The surface covered by the binder lay on a horse immunoglobulin V-set domain-containing protein. It was a face of β-strands bearing aromatic and aliphatic side chains, bordered by loops and a few charged groups. The binder was a nanobody that met this face chiefly through its CDR3 loop. All structures and outcomes described here were computed, and experiments might tell a different story about binding.

Target sequence: MQSLSAPAHRGYVPWKGLLLISRSLPSGPNAAEGQNVILVVQNLPRNLLGYNWFKGDRPSPKTEIAHYDIDRKTLIPGLAFTGRETICPYGSLLLANVTMEYAGNYTVFVIKRRLQYEVAIAQLHVHKPVPKPSTGIVKRRKHSRYIT

Starting nanobody: EVQLVESGGGLVEAGGSLRLSCVASGLISSIYVLAWFRQVPGQEREFVSHIRLRDGSTYYADSVKGRFTISRDNAKNAMYLQMNELKPDDTAVYYCAALRRDTLLPQFPDLYDFWGQGTQVTVSS

Residues are numbered sequentially along each chain, without an antibody numbering scheme. Every swap was made in the nanobody, and each mutant was compared with the parent, the best design up to that point.

The first mutant carried T103S, at a CDR3 threonine that only grazed the target's His67. It ranked lower than the parent. Serine kept the same glancing contact, while the binder's Arg52 no longer lay near the target's Arg72. Separating like charges should if anything help, so the contacts did not explain the loss.

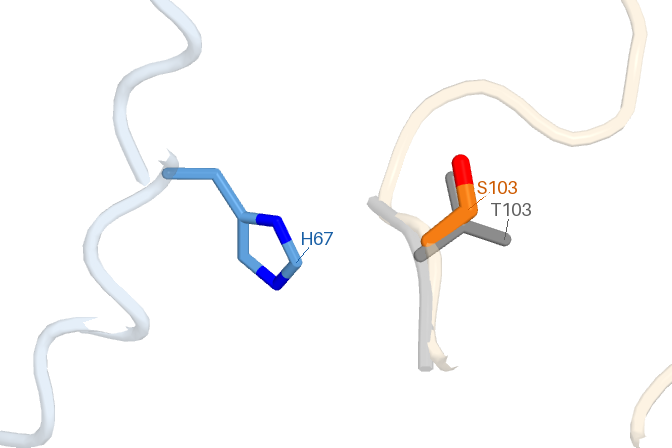
T103S beside the target's His67, with the old side chain in gray, the new one in orange and target residues in blue. Dashes in these pictures mark polar contacts in a single prediction; the description keeps to bonds found in a majority of the models.

P106F replaced a CDR3 proline that rested against the target's Leu115. Predicted binding was much weaker, and the mutant could not be placed reliably on the target. Proline restricts the backbone and takes little room, so phenylalanine may have loosened the loop, crowded Leu115, or both.

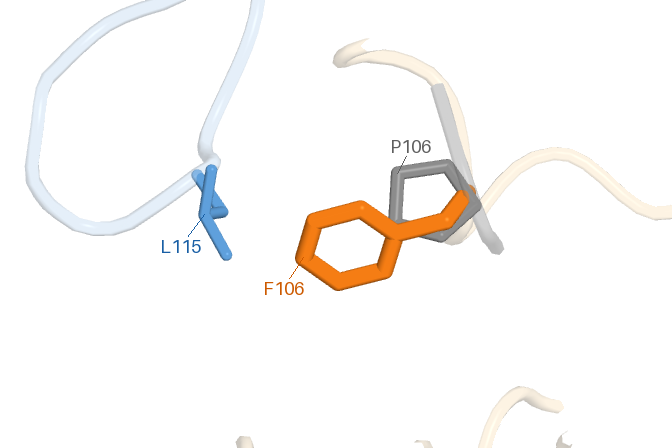
P106F with the target's Leu115.

Q107L and F108S altered the next positions along the loop. Gln107 lay against the target's Leu115 and hydrogen-bonded to its backbone, while Phe108 touched the target's Pro59, Phe109 and Tyr117. The pair was predicted to destabilize the complex severely, leaving its geometry uncertain. A leucine side chain cannot form hydrogen bonds, and serine offers little nonpolar surface, so either swap could have been responsible.

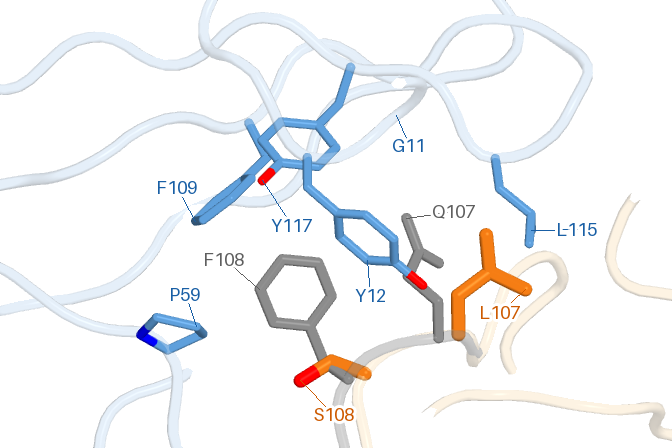
Q107L and F108S laid onto the parent's pose, with target residues including Pro59, Phe109, Leu115 and Tyr117.

The next mutant combined R52L, Y59N, L105Y and D110N. In CDR2, Arg52 sat near the target's Arg72, and Tyr59 leaned on the target's Arg114 and Leu115. In CDR3, Leu105 nestled among the target's Asn52, Phe54, Phe109 and Ile111, and Asp110 formed a salt bridge with the target's Arg58. This mutant was predicted to bind far worse, with no dependable arrangement of the chains. Tyrosine may have been too bulky for the Leu105 site, although the other swaps could also have contributed.

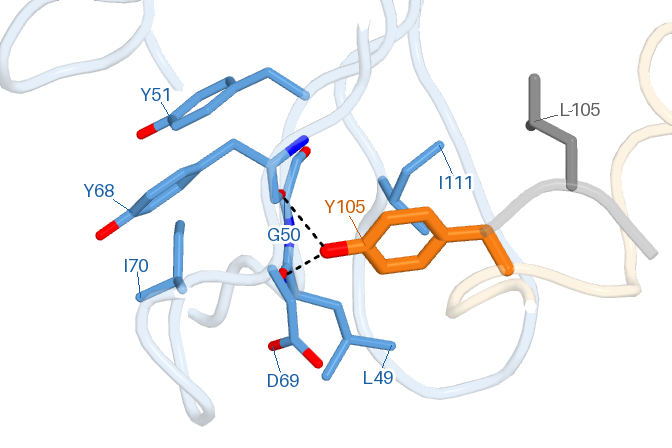
L105Y with target residues including Gly50, Tyr51, Tyr68 and Ile111.

R52E reversed the binder's charge near the target's Arg72. Predicted binding was essentially unchanged. Glutamate found no lasting partner, and the nanobody settled into a different position that brought its Arg54 close to Arg72. One repulsion had apparently been exchanged for another, and the parent was retained.

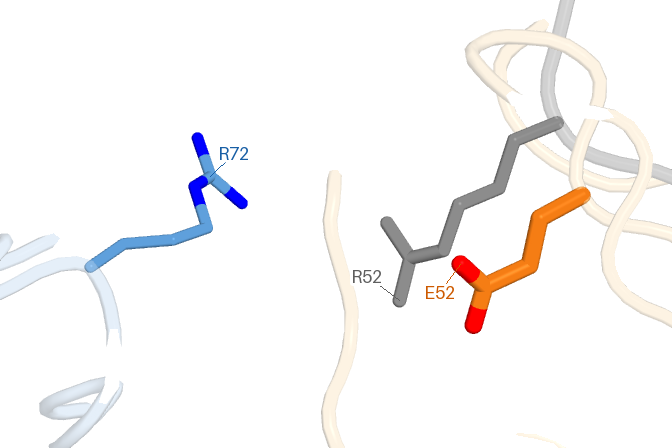
R52E with the target's Arg72.

R52E was then joined by Y59V, L105V and F108I. Besides the charge near Arg72, these changed the binder's tyrosine at the target's Arg114 and Leu115, and the leucine and phenylalanine that shared the target's Phe109. The combination was expected to reduce affinity sharply, and no credible complex emerged. Since R52E alone had been neutral, suspicion fell on the other swaps. Each introduced a smaller, β-branched side chain that may have failed to fill the space vacated.

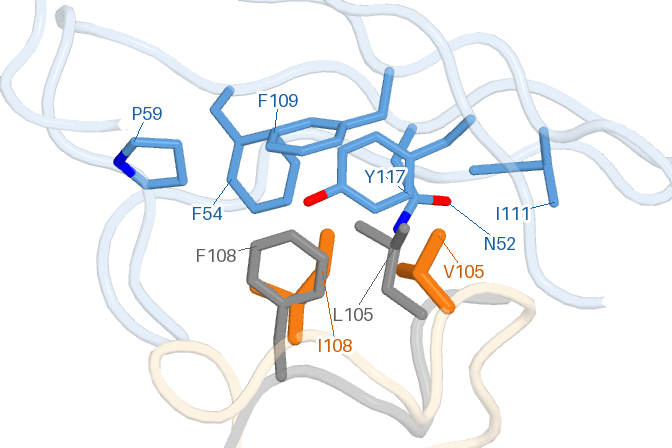
L105V and F108I with the target's Asn52, Phe54, Pro59, Phe109, Ile111 and Tyr117.

D110E and D113E each lengthened an acidic CDR3 side chain by a methylene group. Asp110 had been paired with the target's Arg58, whereas Asp113 had no persistent contact. The mutant ranked higher and became the parent. Glu110 gave up the salt bridge and merely brushed the target's loop at Pro59, Ser60 and Pro61, and Glu113 remained free. The salt bridge was evidently dispensable, but the contacts accounted for neither the gain nor which swap produced it.

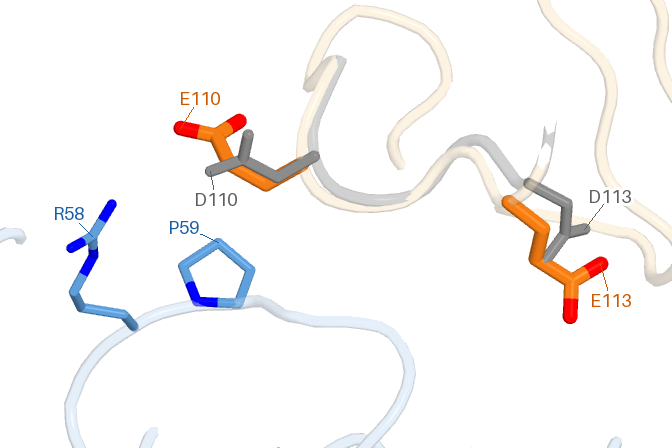
D110E and D113E with the target's Arg58 and Pro59.

Y59S, R101V, D102P and L111V were made together on this parent. Tyr59 covered the target's Leu115 region, Arg101 and Asp102 formed salt bridges with the target's Glu64 and Arg72, respectively, and Leu111 touched the target's Phe54, Pro59 and Ser60. Much weaker binding was predicted, and the nanobody's position became indeterminate. The mutant had lost charge pairing and nonpolar bulk and gained a backbone constraint, effects that could not be separated.

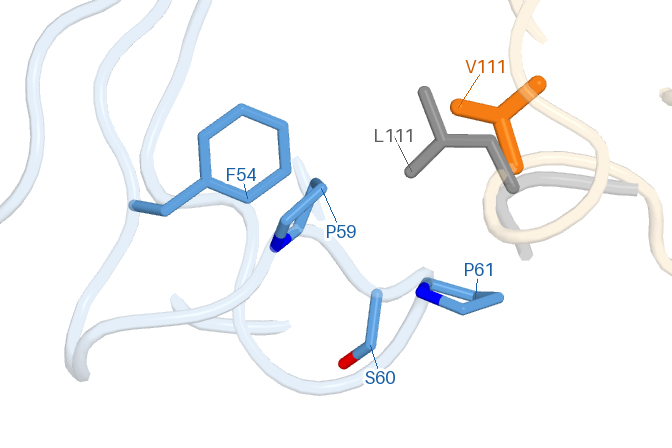
L111V laid onto the parent's pose, with the target's Phe54, Pro59, Ser60 and Pro61.

L105A and L111F shrank one leucine and enlarged another. Leu105 occupied the site around the target's Phe109 and Ile111, Leu111 lay by its Pro59 and Ser60, and both touched its Phe54. The mutant ranked far below the parent and yielded no trustworthy model of the complex. Alanine probably left a cavity that added bulk elsewhere could not fill, and the new ring may itself have fitted poorly.

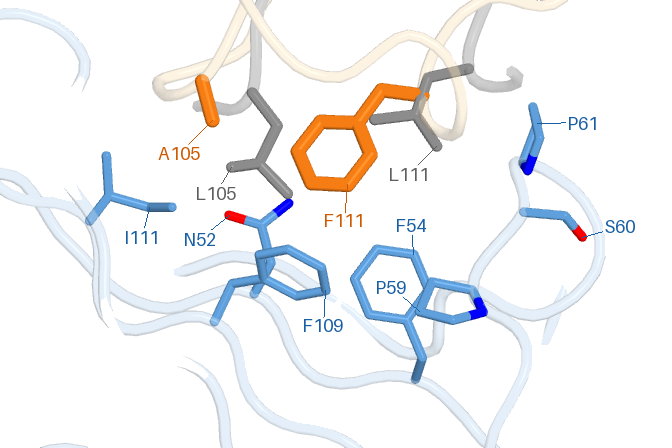
L105A and L111F with the target's Asn52, Phe54, Pro59, Ser60, Pro61, Phe109 and Ile111.

R54M and L105R removed a positive charge near the target's Arg72 and introduced another in place of the leucine contacting its Asn52, Phe54, Phe109 and Ile111. Together they were predicted to destabilize the complex greatly, and no clear binding mode remained. Burying a guanidinium group among mostly nonpolar residues is costly and plausibly outweighed any relief of repulsion, though neither swap was tested alone.

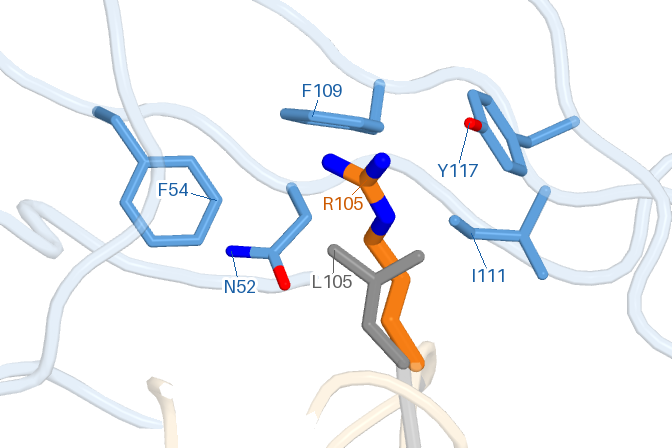
L105R laid onto the parent's pose, with the target's Asn52, Phe54, Phe109, Ile111 and Tyr117.

F108L put an aliphatic side chain in place of the ring that touched the target's Pro59, Phe109 and Tyr117. This swap was expected to enhance affinity, and it was carried forward. Leu108 kept Phe109 and Tyr117 but let go of Pro59. The binder's Leu105 now reached Tyr117 and its Glu113 met the target's Pro61, while Tyr59 lost the target's Arg114 and Pro106 lost its Leu115. The smaller side chain may have let CDR3 seat itself better while still covering the aromatic residues.

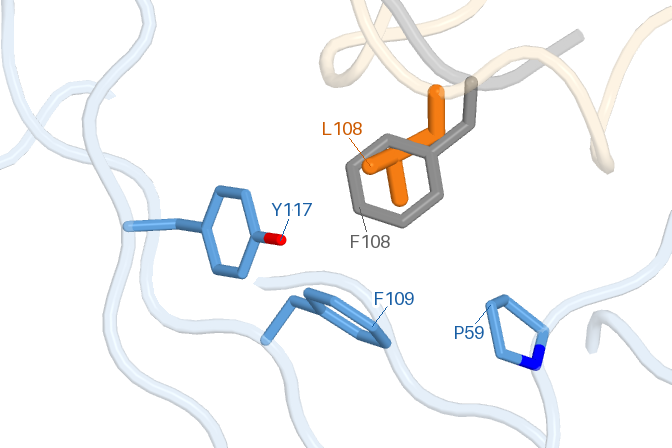
F108L with the target's Pro59, Phe109 and Tyr117.

L104W enlarged a leucine that lay over the target's Gly50, His67, Asp69 and Ile111. The mutant was predicted to bind worse. Tryptophan retained His67, Asp69 and Ile111 but exchanged Gly50 for the target's Leu49, and the binder's Tyr59 and Pro106 regained their contacts with Arg114 and Leu115. Glycine leaves a shallow hollow in a strand, and leucine perhaps fitted it better than a broad, rigid indole.

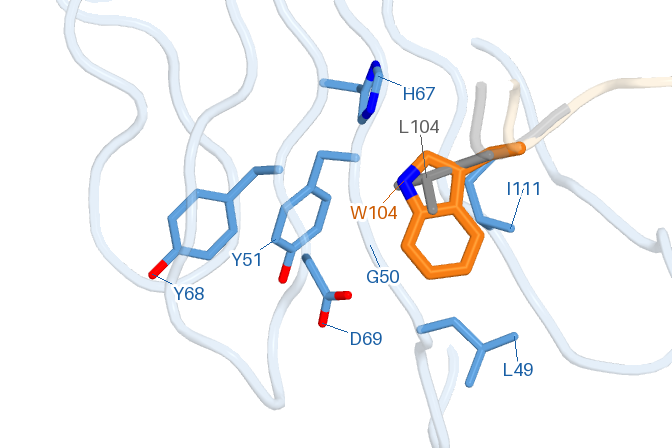
L104W with target residues including Leu49, Gly50, His67, Asp69 and Ile111.

D55S changed a CDR2 aspartate that had no regular partner on the target. The mutant ranked about level with the parent and was not adopted. Serine likewise stayed out of contact, consistent with a position that contributed little to recognition.

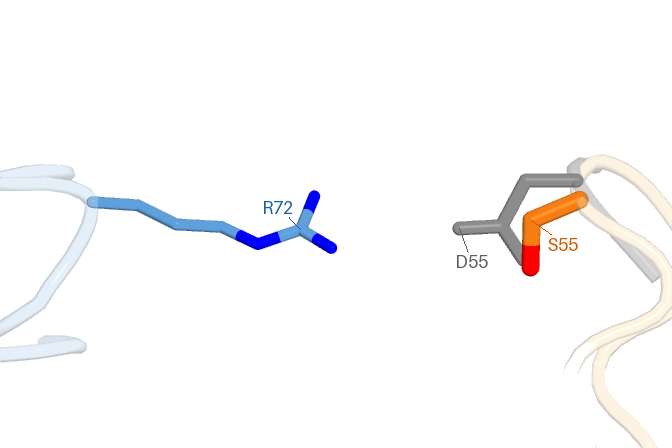
D55S with the target's Arg72.

Another mutant combined Y59F, L104P, L105V and E113D. Tyr59 touched the target's Leu115 and Glu113 its Pro61, while Leu104 and Leu105 spanned the strands from the target's His67 to its Tyr117. Predicted binding was far weaker, with no well-defined placement of the nanobody. Proline could have distorted CDR3 just where valine shortened its reach. This seemed likelier than harm from the conservative swaps at 59 and 113, but it remained an inference.

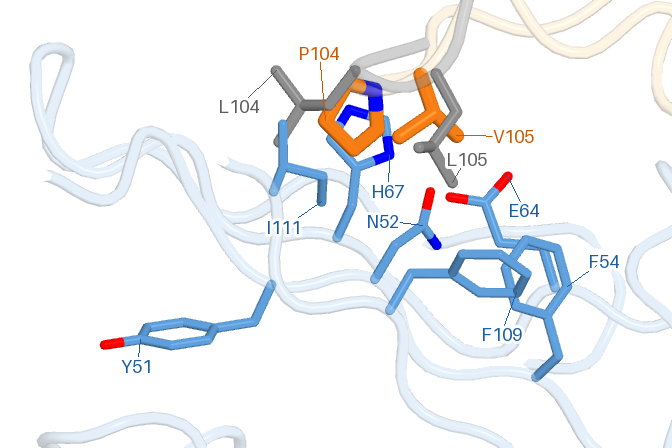
L104P and L105V laid onto the parent's pose, with target residues including Asn52, Phe54, His67, Phe109 and Ile111.

L105A was next paired with L108F, which restored the original ring. Both leucines touched the target's Phe109 and Tyr117, and Leu105 also reached its Asn52 and Ile111. The mutant was predicted to bind much worse. Ala105 held only Ile111, and Phe108 contacted Ile111 as well as Phe109 and Tyr117. The nanobody moved, and its Leu111 lost the target's Pro59 and Ser60. Since an earlier parent had accommodated Phe108, the size of the loss pointed mainly to the space left by alanine.

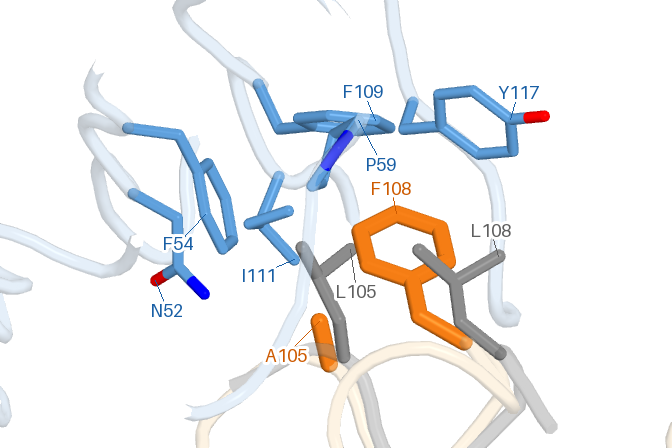
L105A and L108F with the target's Asn52, Phe54, Pro59, Phe109, Ile111 and Tyr117.

I28V in CDR1 was combined with L99M, R100L and T103S in CDR3. Of the old residues, only Thr103 met the target, lightly, at His67. The set was predicted to stabilize the complex, and it was kept. Ser103 still skimmed His67, and the other new residues made no sustained contact, so the interface offered no explanation. T103S alone had ranked lower in the starting design, which suggested that the other swaps supplied the gain, perhaps through loop shape, or that its effect depended on context.

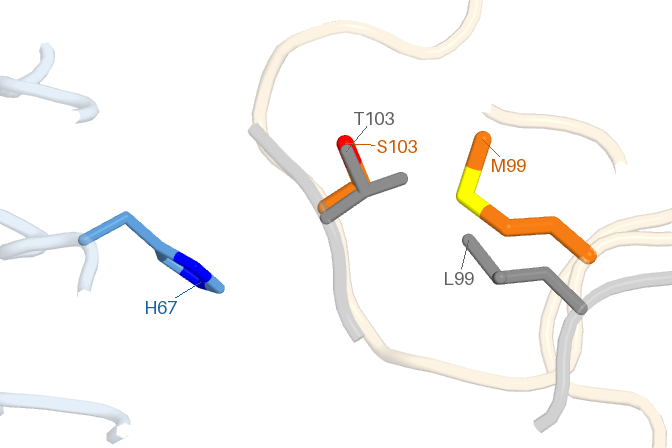
T103S and L99M with the target's His67.

That mutant was the best design overall. It carried I28V, L99M, R100L, T103S, F108L, D110E and D113E, ranked far above the starting nanobody, and had a confidently predicted interface.

Final nanobody: EVQLVESGGGLVEAGGSLRLSCVASGLVSSIYVLAWFRQVPGQEREFVSHIRLRDGSTYYADSVKGRFTISRDNAKNAMYLQMNELKPDDTAVYYCAAMLRDSLLPQLPELYEFWGQGTQVTVSS

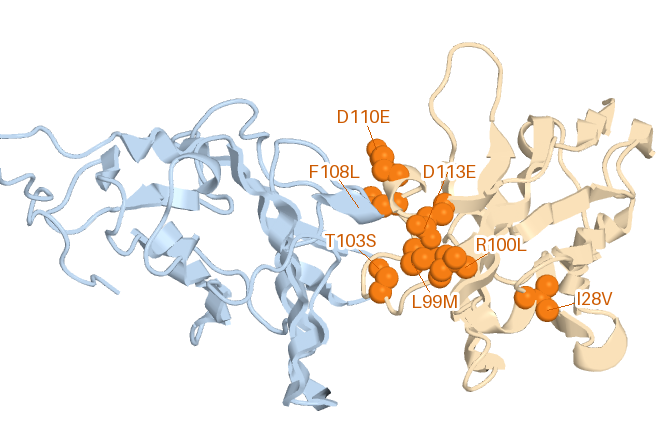
The whole final complex, with the target in pale blue, the binder in pale orange and side chains that differ from the start as orange spheres.

On this target, the predictions favored medium-sized aliphatic side chains laid across the strands. The binder's Leu104 covered the target's Gly50 and His67, Leu105 and Leu108 shared its Phe109 and Tyr117, and Leu111 met its Phe54 and Pro59. Leucine outranked tryptophan at 104 and phenylalanine at 108, and every mutant that replaced Leu105 fared far worse, although always with other swaps present.

Around this core, the favored design kept Gln107 to hydrogen-bond with the backbone of the target's Leu115, Phe47 and Tyr59 to cover that leucine, and Arg101 to pair with the target's Glu64. Its Glu110 and Glu113 lay along the target's Pro59 and Pro61, with no need for a salt bridge to Arg58. Single charge swaps at binder positions 52 and 55 brought no predicted gain. The predictions argued against a bulky ring in place of Pro106 and, less directly, against shrinking, enlarging or charging Leu105 or stripping away several contacts at once.